# Fitting a nanobody to the polar face of a lipocalin-like domain

A surface rich in charged and polar groups poses a hard problem for a binder. These groups are already well served by water, so covering them costs energy unless the binder supplies partners in the right places. The site considered here, on a lipocalin-like domain-containing protein from Owenweeksia hongkongensis, is such a surface: β-strands and adjoining loops, with many acidic side chains and scattered basic and hydrophobic ones. The binder is a nanobody (VHH) of 114 residues.

Target sequence: MGKYFLSIFLLITGNSIIAQVDIELLHKRWTQAFLNDSNAVVPIGLTRGGLDHIIFSEDGELTFEGAPMCGIGLNYYGDWALNSKDSILTLRYTSKQDIFSGESQIDETEVYKIEKLSPTNLILSELNSKDPRRLSWLYESK

Starting nanobody: QVQLQESGGGLVQAGGSLRLSCAASGSSSKPIVMGWYRQAPGKQREFVAISVSSKPYYAGSVKGRFTISRDNAKNTVYLQMNSLEPEDTAVYYCNVQYGAKDYWGQGTQVTVSA

The two are predicted to dock like this:
């Protein structure tokens, strides 16, 4: 996995080795964001129900905090996995919880390509889609 | 220490079939994702198929011809490759993911002759 030096020659010939993502950048509480016409990740302005958040814990746990709607917040929990060489992120949700109905078991999966991961930006695109949606997330320091 | 043992590659004529297998050992945890990627000479590695728990996902180019399956008791993933074409010629790599950590096999050559 430490073959980055060899990539220099391959880039000259048009071949490339996808750089390994820095997984330490992922371990944050990311806030739902907007991808503008210049492909920049920008904050969403005021929303009535708040914003979604997603958290990737070091131990592999996944939390999705859904923006409340009419006082009902819906959280999803599960685990995540990363193919760091090909920048493919898998989310598996195994339970959901809201304040009225409580916890229930689910089995939902989402698979994305990581298009960008920086200290402040996370851009994901759907894997295996003819017209992939792109999702953007923002981390802002206090 | 996670170790991967890949097998099942080889030379086959167009229209033929091969079955790849990959067994993961050396961890008490169960892998979340197991799957297959391939790299042809002079090309970038590409996604072929993954199994998230037991739910399969396929690249468009192999959908309908390849089937991924998984034996979770043995931490083993299989790729049944049918209707093989010369364009399927590549080194096939197993990838196994335990959340933040992932592991790669050494690769197994698949060669499909016209």
């Amino acid at each position: 996995m430490g073959k980055y030096f060899l990539s220099i020659f391959l880039l000259i010939t048009g071949n490339s080795i996808i750089a390994q993502v820095d997984i330490e950048l992922l371990h944050k509480r990311w806030t739902q964001a907007f991808l503008n016409d210049s492909n920049a990740v920008v904050p969403i302005g005021l929303t009535r129900g708040g914003l979604d958040h997603i958290i990737f814990s070091e131990d592999g746990e996944l939390t999705f905090e859904g923006a409340p709607m009419c006082g009902i917040g819906l959280n999803y929990y599960g685990d995540w996995a990363l193919n760091s060489k090909d920048s493919i992120l898998t989310l598996r949700y195994t339970s959901k919880q809201d304040i009225f109905s409580g916890e229930s078991q689910i089995d939902e999966t989402e698979v994305y390509k990581i298009e960008k991961l920086s200290p402040t930006n996370l851009i994901l695109s759907e894997l295996n889609s003819k017209d992939p949606r792109r999702l953007s997330w923002l981390y802002e320091s206090k | 220490q996670v170790q991967l043992q890949e097998s099942g590659g080889g030379l086959v004529q167009a229209g033929g079939s091969l079955r790849l297998s990959c067994a993961a050992s050396g961890s008490s945890s169960k892998p979340i994702v197991m799957g297959w990627y391939r790299q042809a000479p002079g090309k970038q590695r590409e996604f072929v198929a993954i199994s998230v728990s037991s739910k399969p996902y396929y690249a468009g180019s192999v959908k309908g011809r390849f089937t991924i399956s998984r034996d979770n008791a043995k931490n083993t993933v299989y790729l049944q490759m049918n209707s093989l074409e010369p364009e399927d010629t590549a080194v096939y790599y197993c990838n196994v993911q335990y959340g933040a950590k992932d592991y790669w096999g050494q690769g197994t050559q698949v060669t499909v002759s016209a």

Residues are numbered sequentially along each chain, without an antibody numbering scheme. Every structure, and every gain, loss or lack of change described here, is estimated by computation and has not been measured. Each design is made from the current lead, the best so far, and compared with it. All changes are in the nanobody.

## CDR2 and the CDR3 loop

The first design combines I50N, Y57S and Y58F in CDR2 with N95S in CDR3, and the model finds it much less likely to bind. In the starting nanobody, I50 and Y57 rest on target V111, Y57 hydrogen-bonds to target T109, and Y58 makes a backbone hydrogen bond with target N128. No reliable pose emerges for the variant. Smaller polar side chains may leave V111 poorly covered, although the changes cannot be judged separately.

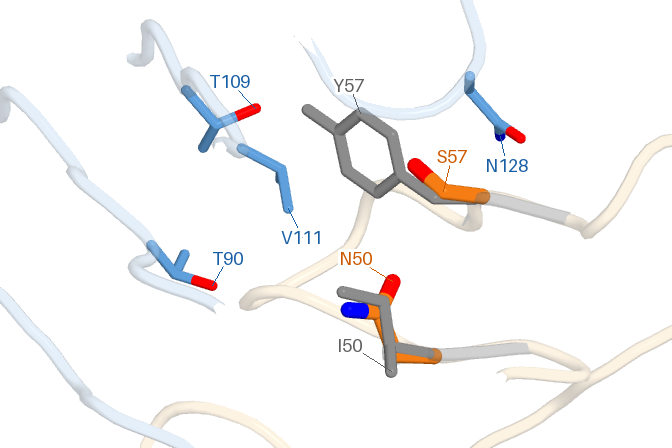
Y57S and I50N near target T90, T109, V111 and N128, laid onto the earlier pose, with old side chains gray, new ones orange and target residues blue. Here and below, any dashes link polar atoms that lie close in one sampled model; the text follows the consensus of the predictions, so the two can differ.

G99R, in CDR3, makes binding more likely by the model, and this design becomes the current lead. The glycine offered a backbone-to-backbone hydrogen bond with target L82. The arginine instead lies against target G60 and D79 and forms salt bridges with E61 and D79. A long, positive side chain plausibly suits this cluster of carboxylates, which glycine cannot reach.

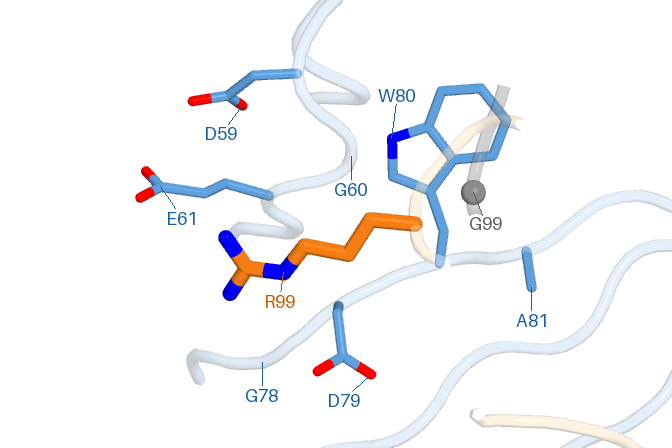
G99R beside target D59, G60, E61, D79 and W80.

With Q97L, also in CDR3, predicted binding becomes much less likely. The glutamine sits against target A81, L82 and N83 and hydrogen-bonds to the L82 backbone. Leucine is similar in size but cannot make that bond, and the model no longer places the nanobody with confidence. The polar contact may matter in this particular arrangement of the interface.

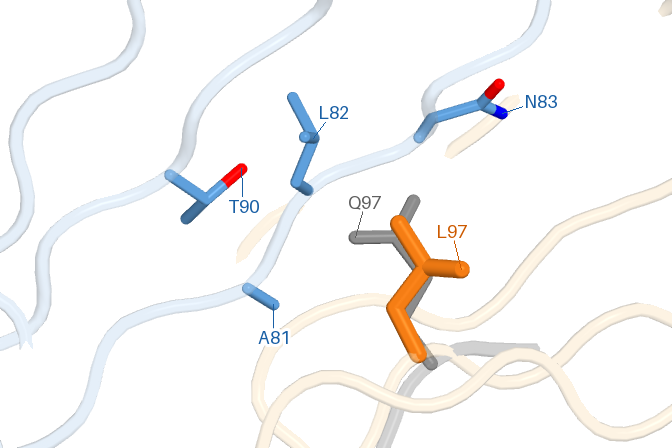
Q97L with target A81, L82, N83 and T90.

A design carrying V33L, I50M, Y57F and A100M is far less likely to bind, according to the model, and has no dependable pose. In the current lead, V33 of CDR1 contacts target T90, I50 and Y57 cover target V111, and A100 of CDR3 only grazes target I23 and E58. Phenylalanine lacks the hydroxyl that tyrosine can offer target T109, and the other replacements may crowd the interface, but no single cause is isolated.

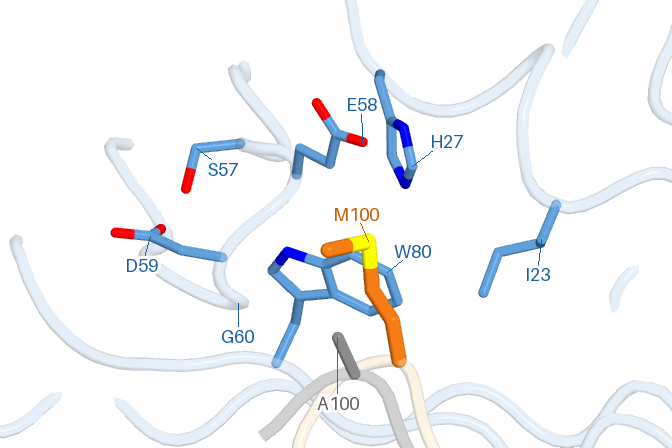
A100M, laid onto the earlier pose, near target I23, E58, D59 and W80.

## The rim of the interface and the neighbouring loop contacts

Pairing K30S in CDR1 with S54T in CDR2 lowers the modelled likelihood of binding. Neither position touches the target consistently, before or after. Elsewhere, nanobody I32 loses contact with target A81, and framework R45 comes close to the like-charged target K85. These shifts suggest an indirect effect on how the nanobody sits.

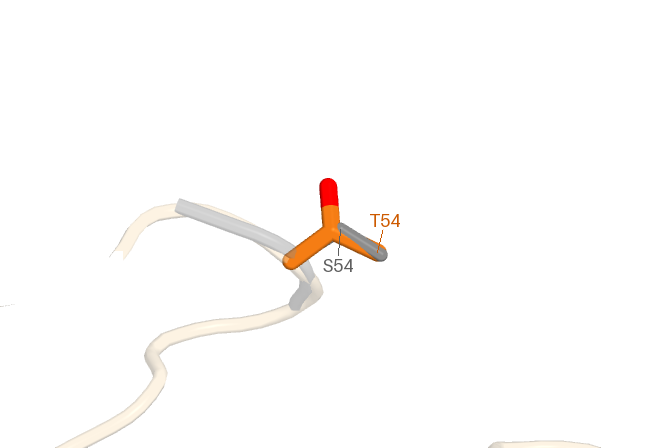
S54T, with no target residue close enough to be drawn.

The next design introduces S53K, Y98R, R99G and D102E, and by the model it is much less likely to bind. The current lead uses S53 to hydrogen-bond with target R92, R99 to pair with target E61 and D79, and D102 to hydrogen-bond with target S84; Y98 hardly meets the target. The variant's placement is uncertain. Removing the salt bridges and putting lysine near R92 are both plausible costs.

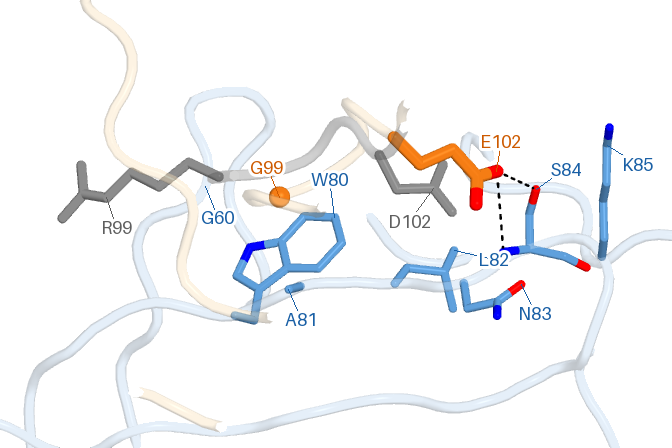
R99G and D102E with target G60, W80, L82, N83 and S84.

S54T alone leaves the predicted chance of binding about the same, and the current lead stays. Neither serine nor threonine makes a lasting contact here, so the added methyl group appears to have nothing to act on.

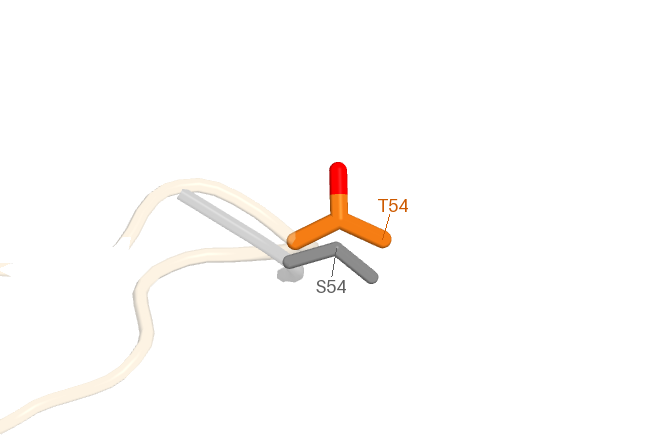
The S54T change, shown without target residues because none is near enough.

When S54T accompanies Q97L, the model rates binding as much less likely and cannot settle on a pose. Since S54T alone is neutral and Q97L alone is damaging, the leucine is the probable cause, perhaps again through loss of the hydrogen bond to the target L82 backbone.

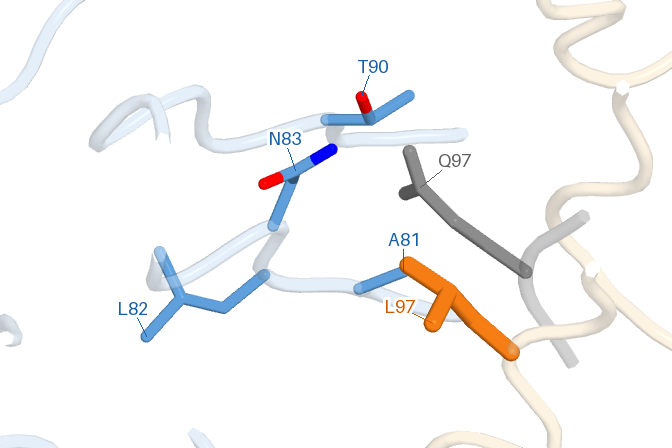
Q97L alongside target A81, L82, N83 and T90.

I50L, S53R, Y57N and Y98N together give a design that is far less likely to bind by the model, with no trustworthy pose. The changes disturb both nanobody residues resting on target V111 and replace the serine bonded to target R92 with a residue of the same charge as R92. Poorer packing and repulsion could each contribute.

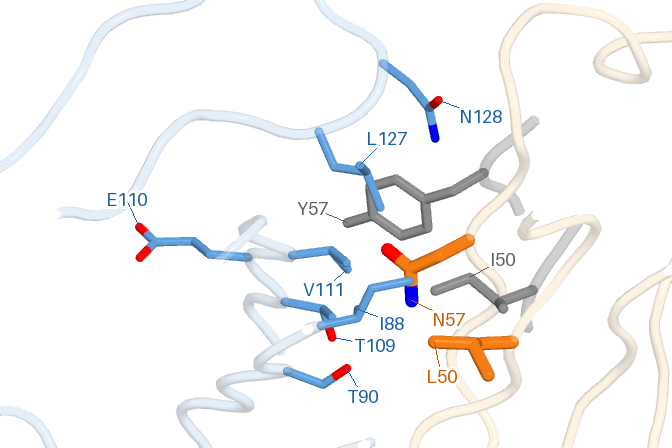
Y57N and I50L near target I88, T109, V111 and L127.

K30S on its own makes modelled binding much less likely, and the nanobody can no longer be placed reliably. The contacts do not explain this, because K30 has no consistent partner in the current lead. Nor do they explain why the loss is larger than when S54T was also present.

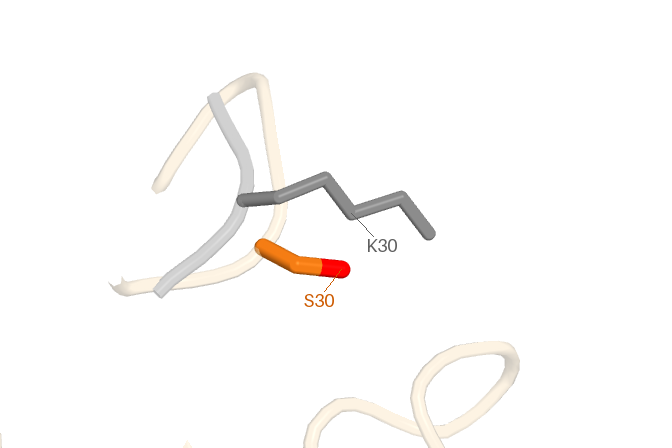
K30S, with no target residue within drawing distance.

For the combination of Y57P, Y58H, R99T and D102N, the computed likelihood of binding falls steeply, and no clear pose remains. Proline removes the tyrosine that meets target T109 and V111 and may distort the backbone. Threonine cannot replace the salt bridges of R99, and asparagine removes the charge from the partner of target S84. Any of these could be responsible.

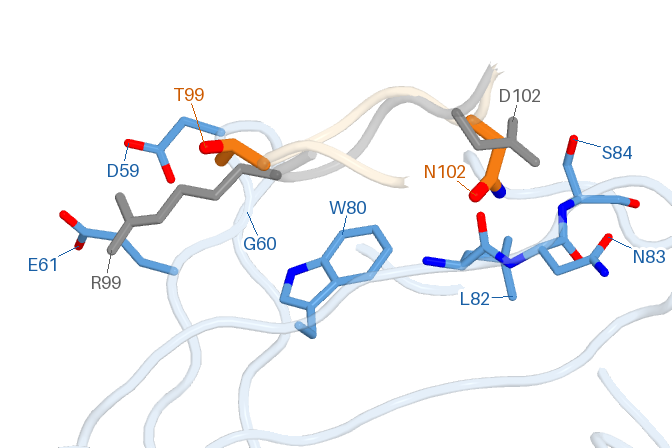
R99T and D102N, laid onto the earlier pose, near target D59, E61, N83 and S84.

## The target strand around T109 and the loop around S84

A design with I32L, V52T, S54T and D102E is more likely to bind, by the model, and takes over as the current lead with all four changes. Nanobody T54 now lies against target D107, E108 and T109, where the serine had no regular contact. The longer E102 keeps the hydrogen bonds to target S84 and also reaches N83. L32 retains target D79 but leaves A81, while T52 retains target T109 but leaves T90.

The nanobody seems to have resettled: its F47 and I50 gain contact with target I88, while I50 leaves target V111 and Y57 loses its bond to target T109. S54T did nothing alone, so its new contacts probably depend on its companions, and no one change can take the credit.

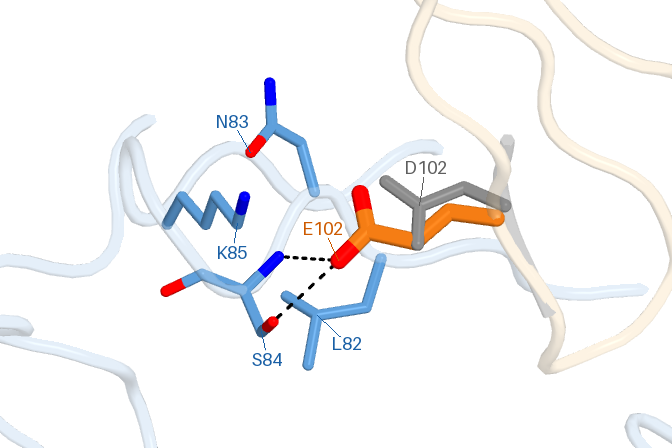
D102E beside target L82, N83, S84 and K85.

T54I with R99Q is much less likely to bind in the model's estimate. Isoleucine touches the same target residues as threonine, although it has no hydroxyl for these polar surroundings. Glutamine hydrogen-bonds to target D79 and the G60 backbone but cannot keep the salt bridges to E61 and D79. Nanobody S53 also loses target R92, and I50 loses target I88. Given the earlier gain from arginine, the missing charge is a reasonable suspect, though T54I may share the blame.

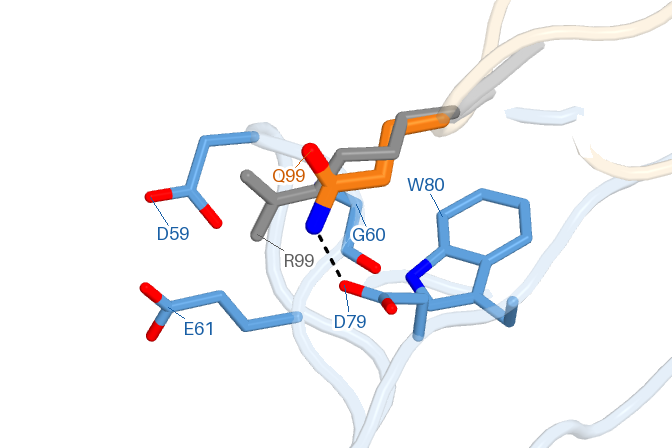
R99Q with target D59, G60, E61, D79 and W80.

## The sheet around T90 and R92

Changing V33S and Q97E together raises the predicted likelihood of binding, and both are carried forward in a new current lead. The smaller serine largely withdraws from target T90, while the glutamate hydrogen-bonds to T90, keeping contact with target A81 and leaving N83. One reading is that serine makes room for the carboxylate to meet the threonine hydroxyl.

CDR1 also engages more closely. Nanobody K30 and P31 form backbone hydrogen bonds to target R92, which S53 releases, and L32 gains contact with target W80. The effects of the two changes remain inseparable.

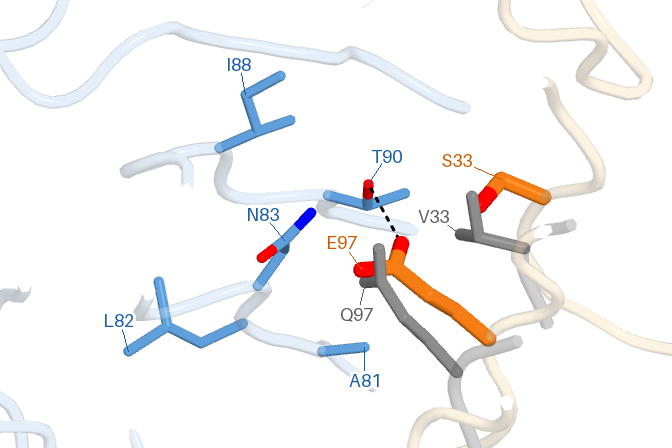
Q97E and V33S near target A81, N83, I88 and T90.

S28T with E97L produces a design about as likely to bind as the current lead, by the model, and is not kept. Position 28 in CDR1 remains without a steady partner. Leucine gives up the hydrogen bond to target T90 but rests on A81 and N83, while nanobody N95 and E102 gain hydrogen bonds to target N83 and S84, respectively. These may compensate. Leucine at 97 was very costly earlier, so its effect appears to depend on the surrounding sequence.

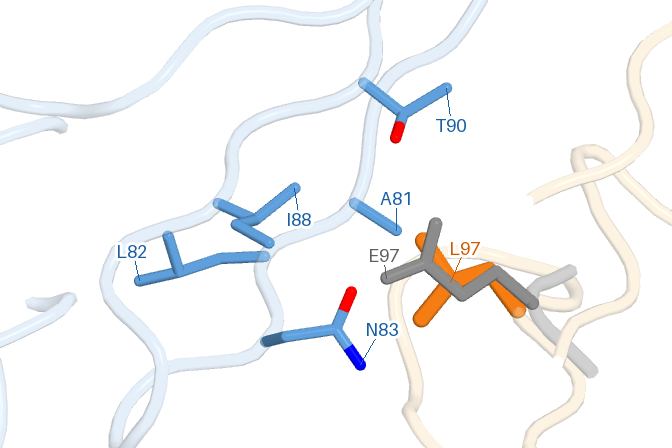
E97L with target A81, L82, N83 and T90.

After the single change L32R, the model considers binding far less likely and finds no convincing pose. The leucine lies among target D79, W80, T90 and R92. Arginine might seem a partner for D79, but it would also bring a long, charged side chain into a close-fitting site beside R92. Crowding and repulsion are plausible explanations.

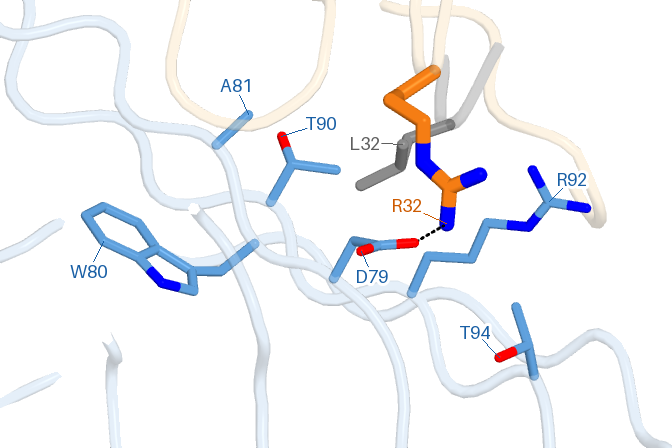
L32R among target D79, W80, T90 and R92.

K30S, made in the current lead, leaves the modelled likelihood of binding essentially unchanged and is not adopted. Serine loses the salt bridge to target D107 but preserves the backbone hydrogen bond to target R92. The lysine side chain thus seems dispensable here, even though removing it was costly when it had no visible partner.

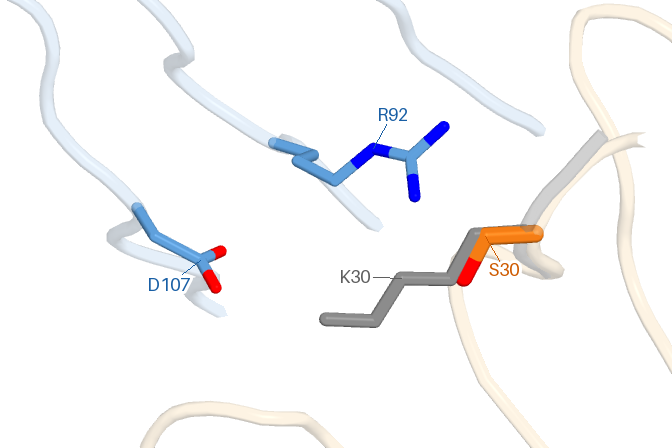
K30S beside target R92 and D107.

Combining L32T, T52V, S53R and R99G makes the nanobody much less likely to bind by the model, leaving its pose unresolved. In the current lead, L32 fills the site beside target W80, T52 touches target T109, S53 hydrogen-bonds to target D107, and R99 forms a salt bridge with target D59. Shortening positions 32 and 99 probably sacrifices useful contacts, but the individual costs are unknown.

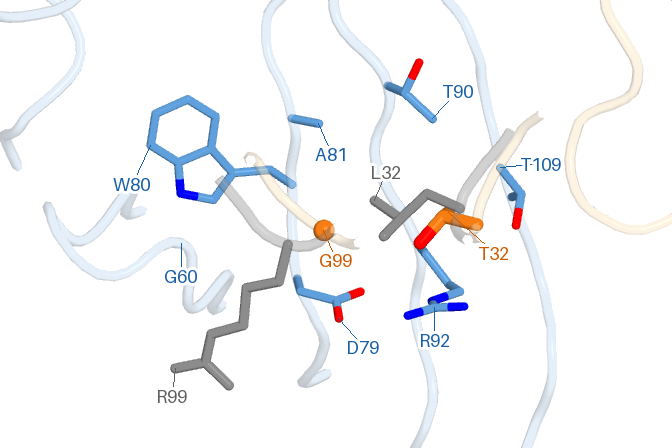
R99G and L32T, laid onto the earlier pose, near target G60, D79, W80 and R92.

## The interface as a whole

The best design overall carries I32L, V33S, V52T, S54T, Q97E, G99R and D102E. By the model, it is much more likely to bind than the starting nanobody, and its interface is predicted with confidence.

Final nanobody: QVQLQESGGGLVQAGGSLRLSCAASGSSSKPLSMGWYRQAPGKQREFVAISTSTKPYYAGSVKGRFTISRDNAKNTVYLQMNSLEPEDTAVYYCNVEYRAKEYWGQGTQVTVSA

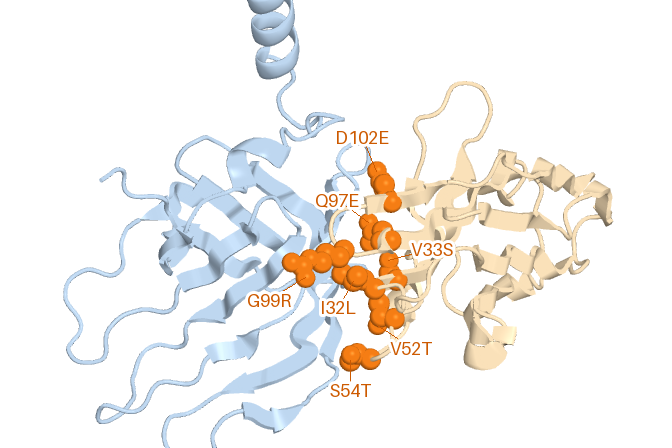
The final complex, with the target pale blue, the nanobody pale orange and side chains that differ from the start shown as orange spheres.

The predictions favor arginine at nanobody position 99, facing the target's acidic D59, E61 and D79; this is the only gain traced to a single change. They also favor an aliphatic residue at 32, beside target W80 and R92, with the CDR1 backbone bonded to R92. Glutamate at 97 with serine at 33 suits target T90, although leucine at 97 is tolerated in that setting.

In CDR2, the preferred design places small hydroxyl-bearing residues at 52 to 54 along target D107 to T109, while I50, Y57 and framework F47 cover the hydrophobic I88, V111 and L127 of the target. Framework Y37 and R45, with E102, meet the target segment from N83 to D86. Support for these positions comes from contacts and grouped changes.

The predictions argue against arginine at 32 and, less directly, against removing the charge at 99, placing a long basic residue at 53, or replacing I50 and Y57. Positions 30 and 97 call for a fresh assessment whenever their neighbours change, since the same side chain can be costly in one design and neutral in another.